Mutating an antibody Fv against a Fusobacteriaceae DNA polymerase beta domain protein

The target was a region of a DNA polymerase beta domain protein from Fusobacteriaceae: MTLETFKNILIAENIFEKYKIDKIGIFGSTARGEDGKDIDVLVEDTDYKKWINLKKEFEEKTNISLDIMIEKYANPIVLMRAKKEIVYVTKYS

The starting Fv, with heavy (H:) and light (L:) chains each numbered sequentially, was: VH: EVQLEESGPELVRPGTSVKISCKASGYTFTDYVIGWVKQRPGHGFEWIGDIYPGSGLITNNEKFRGKAILTADTSSSTAYMQLSSLTSEDSAVYFCARTKLNDEDEEYWGQGTSVTVSS VL: DIVLTQAAFSNPVTLGASASISCRSSKSLLKSNSKTRFYWYLQKPGQSPQLLIYQISNRYSGAPDRFSGSGSGTDFTLRISRVEAEDVGVYYCAQEYDGPRTFGGGTKLEIK

Predicted complex (target, then binder):
């Protein structure tokens, strides 16, 4: 799944409103413009239960793995690497 | 029937490590969160952290960072907590719990594992 | 980071009377467009905690209807009408606003 397709799905499924999300950071192969079966995202809200619910809903609907990293709980080395390539998406951009 | 069965009581020496297990049955292990909780007399409950076996996501209480390591084995439907560098402050009853993810979900607790650190 | 404060003991209560247990949060638990994850638990001697109330005021399955929760923001109350001998134990508030769940220190319900 490409970054553009991922963003279009988030908007079409009203994910930003449904899960009270201001922005989602995309990193990894999807942020580099690759088409794959895994999407890596970075989020700030520490409400981990809503992220688990988002993961379940997205994977059920798309059959694409959504790997969610919460900044506060992330491994610092992994977080540093992710931030070097991060692309943020919002419902307006 | 959903059950969380914890491993038996532990009597251990200071400076050692202990690993407590929480075997889940009666539900899909990867669909729910397992939390770990410490209870000492006079200290109430202290939440240690949560693990989501479906992705390996861990959310730790910072107080227990470096003290408690949470893992899960999806092939055996078992969550683990390892406590390291044990001191008398670690003597407690430790519970695992499957907490509500959504309003319709049920909550389940293990029976508790007593850990006694004696010199 | 969020501290929940409870008195260690309730005022002693006569069987059949009402009791109230208070919990105060160090931070407002209001979250924009979200339900507040605030809980009440009872732990009877020798048992695991049992959930009584979730989302401030919703009774969990199996909780007697004489238990009710109220409050918002920083101040929360569990009320027990028609207190029975089986209600004896320690009552804990808990929250899940930011990250892992945290608990109040517990309030022991005493019968006169």
């Amino acid at each position: 799944m490409t970054l553009e397709t991922f963003k279009n799905i988030l908007i079409a499924e009203n994910i930003f409103e449904k899960y009270k999300i201001d922005k989602i950071g995309i990193f990894g192969s999807t942020a580099r413009g690759e088409d794959g079966k895994d999407i890596d995202v970075l989020v700030e809200d520490t409400d981990y239960k809503k992220w688990i619910n988002l993961k379940k809903e997205f994977e059920e609907k798309t059959n694409i793995s959504l790997d969610i990293m919460i900044e506060k709980y992330a491994n610092p080395i992994v977080l540093m690497r992710a931030k070097k390539e991060i692309v943020y998406v919002t419902k307006y951009s | 029937e959903v059950q969380l069965e914890e491993s038996g009581p532990e009597l251990v020496r200071p400076g050692t490590s202990v690993k407590i297990s929480c075997k889940a049955s009666g539900y899909t292990f990867t669909d729910y969160v397992i939390g770990w909780v410490k209870q000492r007399p006079g200290h109430g409950f202290e939440w240690i952290g949560d693990i989501y076996p479906g992705s390996g996501l861990i959310t730790n209480n910072e107080k227990f960072r470096g003290k408690a390591i949470l893992t899960a084995d999806t092939s055996s439907s078992t969550a683990y907590m390892q406590l390291s560098s044990l001191t008398s402050e670690d003597s407690a009853v430790y519970f695992c719990a499957r907490t509500k993810l959504n309003d319709e979900d049920e909550e389940y607790w293990g029976q508790g594992t007593s850990v006694t650190v004696s010199s | 980071d969020i501290v929940l404060t409870q008195a260690a003991f309730s005022n002693p209560v006569t069987l059949g009377a009402s009791a109230s247990i208070s919990c105060r949060s160090s931070k407002s638990l209001l979250k924009s467009n979200s339900k507040t994850r605030f809980y009440w638990y009872l732990q009877k001697p020798g048992q695991s905690p049992q959930l009584l109330i979730y989302q401030i005021s919703n009774r969990y399955s199996g909780a007697p209807d004489r238990f009710s929760g109220s409050g918002s923001g920083t101040d929360f109350t569990l009320r027990i009408s028609r207190v029975e001998a089986e209600d004896v134990g320690v009552y804990y508030c808990a929250q899940e606003y930011d990250g892992p769940r945290t608990f109040g220190g517990g309030t022991k319900l005493e019968i006169k």

All structures and binding changes described here were predicted by computer, and none was measured experimentally.

The first candidate carried L:G99D in CDR-L3, where the glycine backbone had hydrogen-bonded to target T46. Predicted binding was essentially unchanged. The aspartate formed a salt bridge with target K72 and a hydrogen bond to target Y73, while L:R101 replaced L:E96 as a partner of target Y48. The T46 bond was lost, so gains and losses may have cancelled. The starting design remained the template, the best design so far and the basis for further mutations.

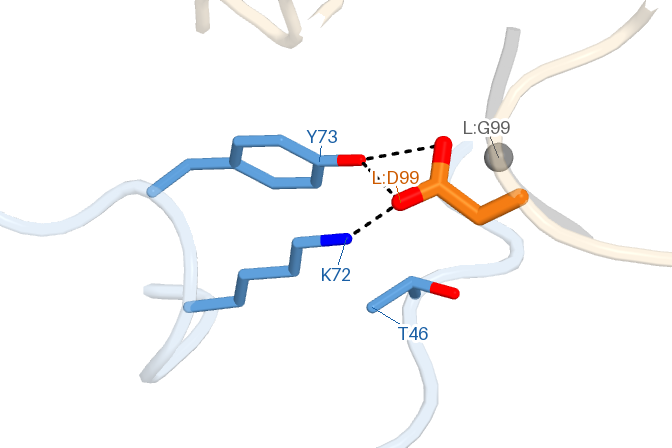
L:G99D near target T46, K72 and Y73, with the old binder laid onto the new pose, the old side chain gray, the new one orange and target residues blue. Each close-up shows one of several predicted models, with close polar atoms joined by dashes; some don't hold up in repeat predictions, and the text doesn't count them.

H:Y52W enlarged a CDR-H2 tyrosine that lay against target I52 and K56. The modelled interaction became much weaker. Tryptophan kept those contacts and reached target K55, but the hydrogen bond from L:E96 to target Y48 disappeared. The larger ring may have shifted the fit of the other loops.

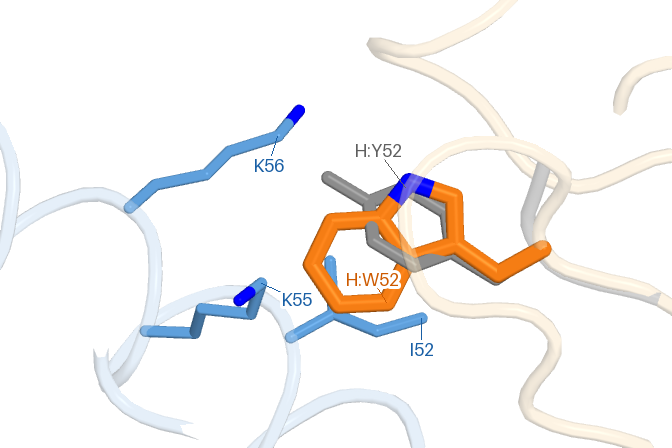
H:Y52W with target I52, K55 and K56.

H:T59A shortened a CDR-H2 threonine that touched target Y48 and Y73. Predicted binding improved, and this candidate became the template. Alanine still touched both rings, suggesting that a methyl group was enough here and that the branched, polar threonine fitted less comfortably. Elsewhere, L:S32 gained a backbone hydrogen bond to target K20, and L:R37 lost its packing against target K49.

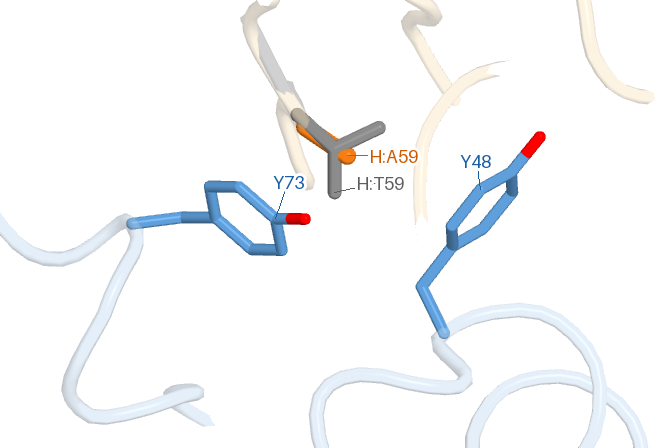
H:T59A with target Y48 and Y73.

H:Y52I put a branched aliphatic side chain in place of the ring lying against target I52 and K56. The calculation strongly disfavored it. Isoleucine touched only target I52, while H:S55 lost target K55, H:L57 lost target I70, and H:T99 lost a hydrogen bond to target K49. The tyrosine probably helped seat the whole loop, which hydrophobicity alone could not do.

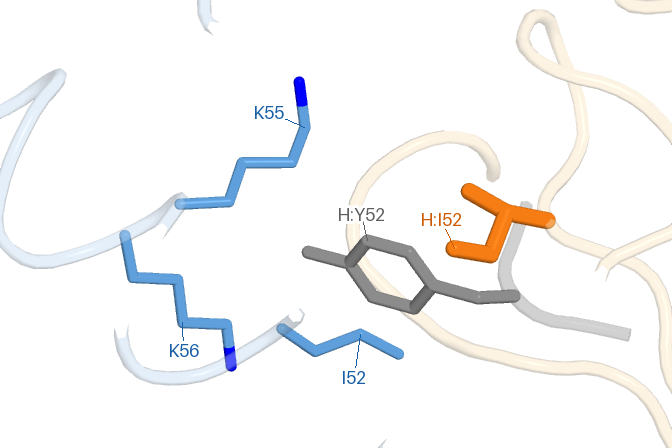
H:Y52I with target I52, K55 and K56.

Further along CDR-H2, H:S55Q lengthened a serine whose only contact was target K55. Predicted affinity was higher, and the mutation joined the template. Glutamine kept the contact with this helix residue and extended to D67 and I68 on a target strand, hydrogen-bonding to the I68 backbone. Its length apparently brought an amide to a main-chain group beyond the reach of serine.

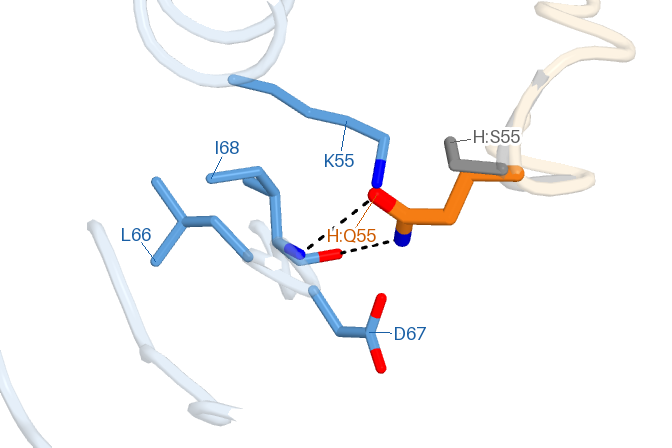
H:S55Q with target K55, L66, D67 and I68.

The next candidate combined H:V33I, H:D50T, H:K100L and L:G99D. In the template, H:V33 in CDR-H1 and H:D50 in CDR-H2 both touched target Y48, the aspartate also hydrogen-bonding to it. The backbone of H:K100 in CDR-H3 bonded to target K49, and L:G99 only grazed target T46 and Y48. The modelled interaction grew stronger, and all four mutations were carried forward.

H:I33 now lay against target K49, while H:T50 and H:L100 preserved their predecessors' contacts. L:D99 touched target T46, formed a salt bridge with K72 and hydrogen-bonded to Y73. Framework H:R65 also gained a bond to the target K72 backbone, although H:T99 and L:D98 lost hydrogen bonds. Removing a lysine near target K49 may have eased repulsion, but this candidate alone could not assign credit to any one mutation.

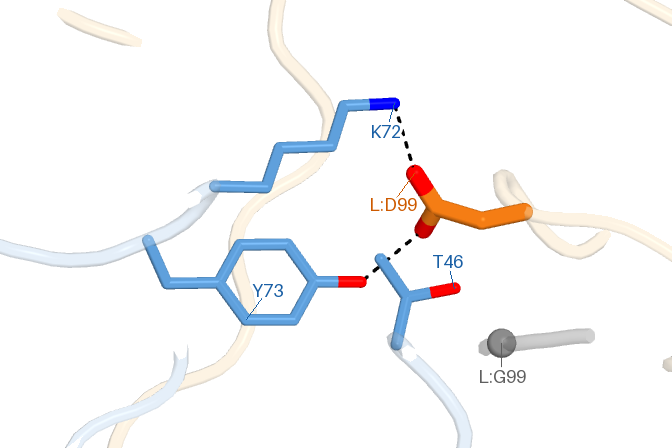
L:G99D, one of the combined mutations, with target T46, K72 and Y73.

H:T50D restored the original aspartate in place of the threonine that touched and hydrogen-bonded to target Y48. Predicted binding was reduced, indicating that threonine contributed in the new template. Aspartate made the same contacts, and H:I33 even gained target Y48 and I52, so the contacts did not explain the loss. One possible cause was the cost of shielding a charged group from water beside an aromatic ring.

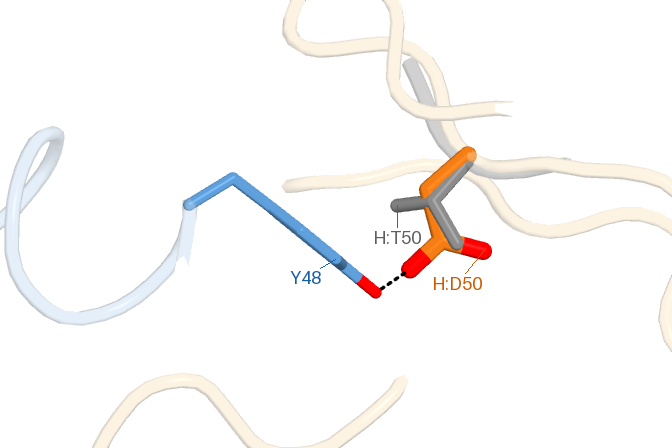
H:T50D with target Y48.

H:L57V shortened the CDR-H2 leucine that rested against target I52 and I70. Predicted affinity fell sharply. Valine made no lasting contact with the target, and H:Q55 gave up target D67 while gaining a hydrogen bond to K55. Leucine's extra carbon seemed necessary to span this hydrophobic patch between helix and strand.

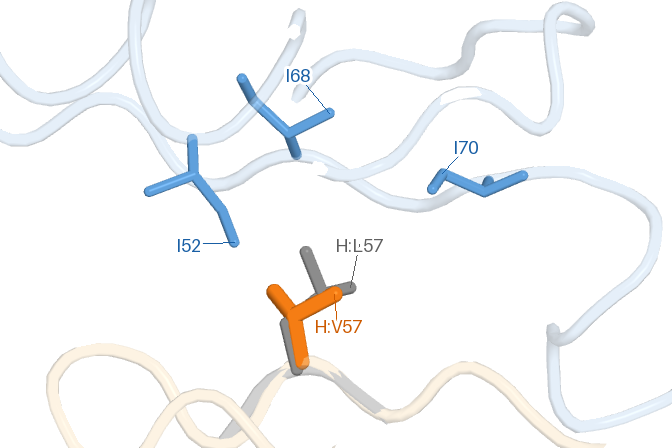
H:L57V with target I52, I68 and I70.

H:T50F exchanged the threonine bonded to target Y48 for an aromatic residue. The modelled interaction weakened. Phenylalanine touched Y48 but could not hydrogen-bond to it. Despite some new contacts elsewhere, H:Y52 lost target K56, H:L57 lost target I52 and H:A59 lost target Y48, suggesting that the ring displaced its CDR-H2 neighbors.

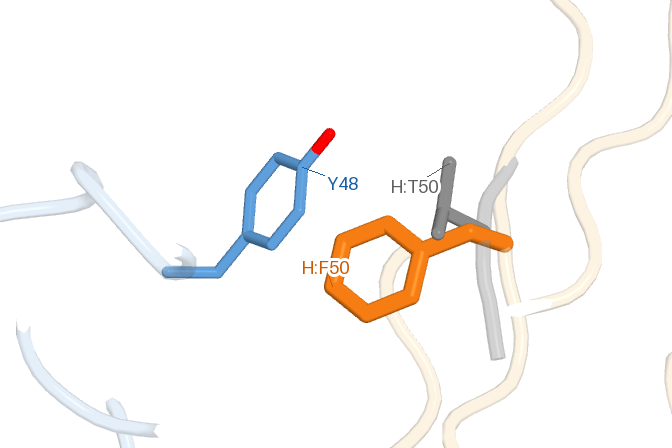
H:T50F with target Y48.

H:D31R reversed the charge of a CDR-H1 residue whose backbone hydrogen-bonded to target K56. Predicted binding stayed about the same, and the template was retained. The bond survived, as main-chain bonds often do after a substitution. Arginine also lay against K56, and this added packing may have offset the closeness of like charges.

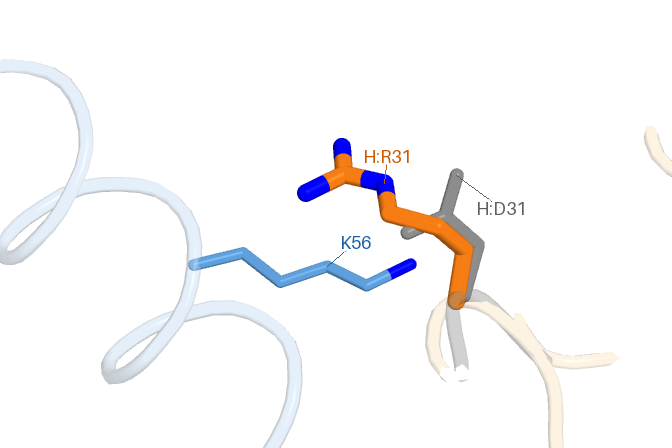
H:D31R with target K56.

H:T50Y replaced the threonine at target Y48 with a residue bearing both a ring and a hydroxyl. It was disfavored by the calculation. Tyrosine touched target Y48 and K49 without reproducing threonine's hydrogen bond. H:Y52 gained a backbone bond to target Y48 but lost K56, and H:L57 lost both target I52 and I70. As with phenylalanine, bulk probably disturbed the loop.

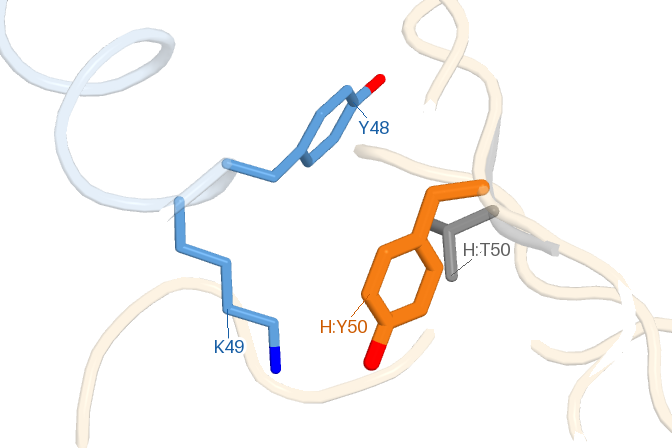
H:T50Y with target Y48 and K49.

H:Q55N removed one methylene from the glutamine that touched target K55, D67 and I68 and bonded to the I68 backbone. Predicted affinity was lower. Asparagine retained only K55, and H:Y52 lost its own contact with that lysine. The same amide on a shorter arm apparently fell short of the strand.

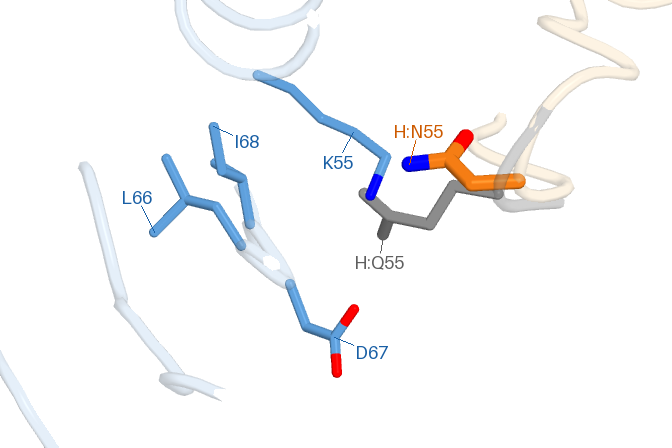
H:Q55N with target K55, L66, D67 and I68.

Another candidate combined H:T50D, H:Q55S, L:K31D and L:D99G. In the template, H:T50 bonded to target Y48, H:Q55 reached from target K55 to D67 and I68, and L:D99 engaged target T46, K72 and Y73. L:K31 in CDR-L1 had no stable partner. Predicted binding was greatly reduced.

H:D50 kept the Y48 bond and L:D31 remained free, but H:S55 no longer reached the strand, and L:G99 lost the salt bridge and hydrogen bond. The result agreed with the earlier single mutations at H:50 and H:55, though the share due to each light-chain mutation could not be separated.

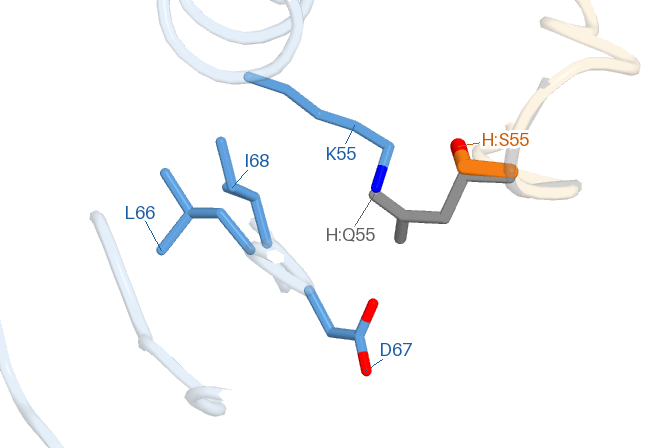
H:Q55S, one of the combined mutations, with target K55, L66, D67 and I68.

H:Q55W put a large ring in place of the glutamine that linked target K55 to D67 and I68. The modelled interaction was weaker. Tryptophan touched target W51, I52, K55 and I68, but the D67 contact and the bond to the I68 backbone were gone, as was the contact between H:Y52 and target K55. Added hydrophobic surface apparently did not compensate for a well-placed amide.

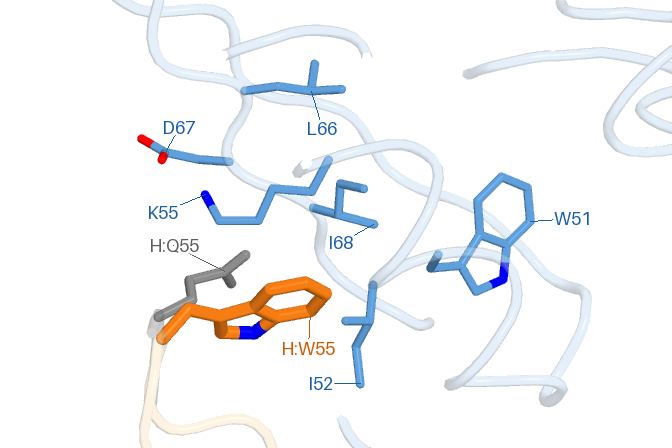
H:Q55W with target W51, I52, K55, L66, D67 and I68.

H:I33K introduced a positive charge where isoleucine had rested against target K49. The calculation disfavored it heavily. The complex could not be modelled with confidence, so no new contacts could be assigned. Placing one lysine against another within the interface would plausibly bring both repulsion and a cost in lost hydration.

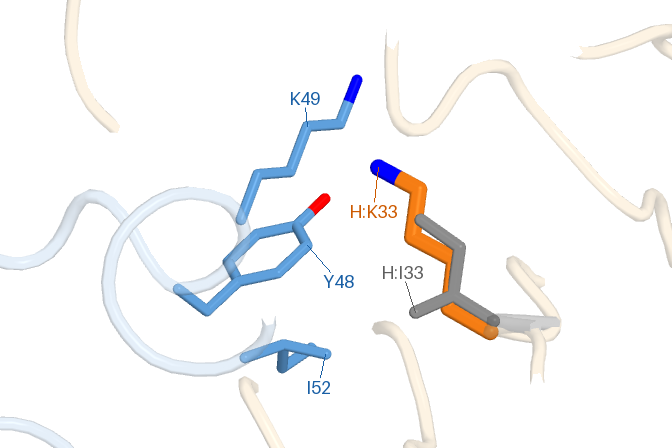
H:I33K near target Y48, K49 and I52, with the variant laid onto the earlier design's pose.

H:Y52S removed the ring that by now covered target I52, K55 and K56. Predicted affinity dropped. Serine touched only I52. H:Q55 picked up target I52 and K56, perhaps by moving into the vacated space, but lost D67 and its bond to the I68 backbone. With smaller and larger replacements all disfavored, tyrosine seemed to have the right shape both to cover the helix and to position its neighbors.

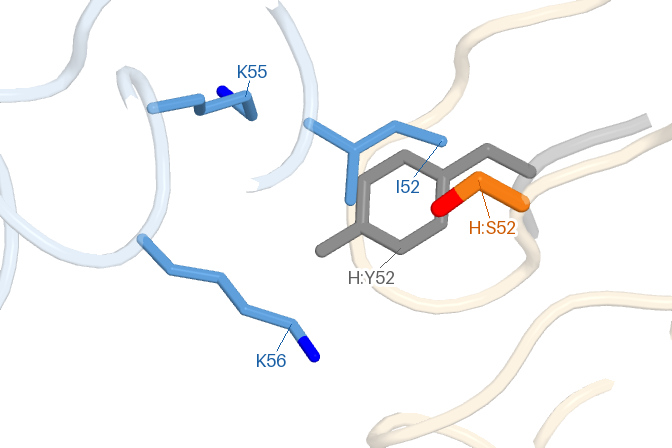
H:Y52S with target I52, K55 and K56.

H:T50L, H:I58V, L:N33Y and L:D99S were introduced together. H:T50 had bonded to target Y48, H:I58 in CDR-H2 had only brushed target Y73, L:N33 in CDR-L1 had lacked a consistent contact, and L:D99 had engaged target T46, K72 and Y73. The modelled interaction became far weaker.

H:L50 touched Y48 without a hydrogen bond, and L:S99 kept the Y73 bond but lost T46 and the K72 salt bridge. H:V58 and L:Y33 remained peripheral, while L:Y39 gained a bond to target K49. The lost polar interactions were likely causes, although none of these mutations was tested alone.

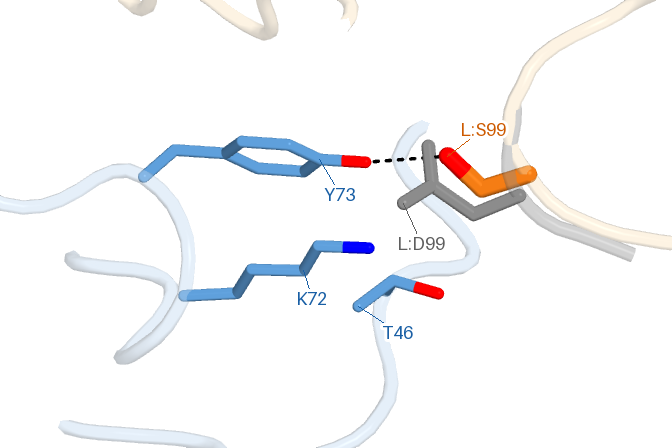
L:D99S, one of the combined mutations, with target T46, K72 and Y73.

The best design was therefore the sixth candidate, carrying H:V33I, H:D50T, H:S55Q, H:T59A, H:K100L and L:G99D. Its interface was modelled with confidence, and its predicted binding was greatly improved over the start.

Its sequence was: VH: EVQLEESGPELVRPGTSVKISCKASGYTFTDYIIGWVKQRPGHGFEWIGTIYPGQGLIANNEKFRGKAILTADTSSSTAYMQLSSLTSEDSAVYFCARTLLNDEDEEYWGQGTSVTVSS VL: DIVLTQAAFSNPVTLGASASISCRSSKSLLKSNSKTRFYWYLQKPGQSPQLLIYQISNRYSGAPDRFSGSGSGTDFTLRISRVEAEDVGVYYCAQEYDDPRTFGGGTKLEIK

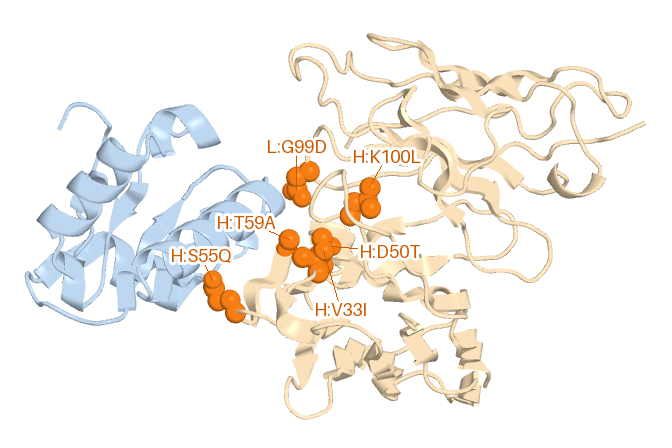
The final complex, with the target pale blue, the binder pale orange and side chains that differ from the start shown as orange spheres.

Taken together, the predictions favored a binder whose CDR-H2 closely fitted the target helix from Y48 to K56 and the adjoining strand. They favored tyrosine at H:52 over target I52, K55 and K56, leucine at H:57 across target I52 and I70, and glutamine at H:55 to reach the target I68 backbone. Around target Y48, the preferred side chains were small: a neutral, hydrogen-bonding threonine at H:50 and alanine at H:59.

In the best model, target K49 was met by hydrophobic H:I33 and H:L101 and by acidic L:E96, while H:N102 bonded to target N53 and L:R37 paired with target D47. Of these binder positions, only H:33 was varied. Aspartate at L:99 complemented target K72 and Y73, but made no clear difference alone and was favored only in combination. H:31, bonded through its backbone, tolerated a charge reversal. The changes to avoid, by these calculations, were lysine at H:33, aspartate or aromatic bulk at H:50, shortening of H:55 or H:57, tryptophan at H:55, and smaller or larger substitutes for H:Y52.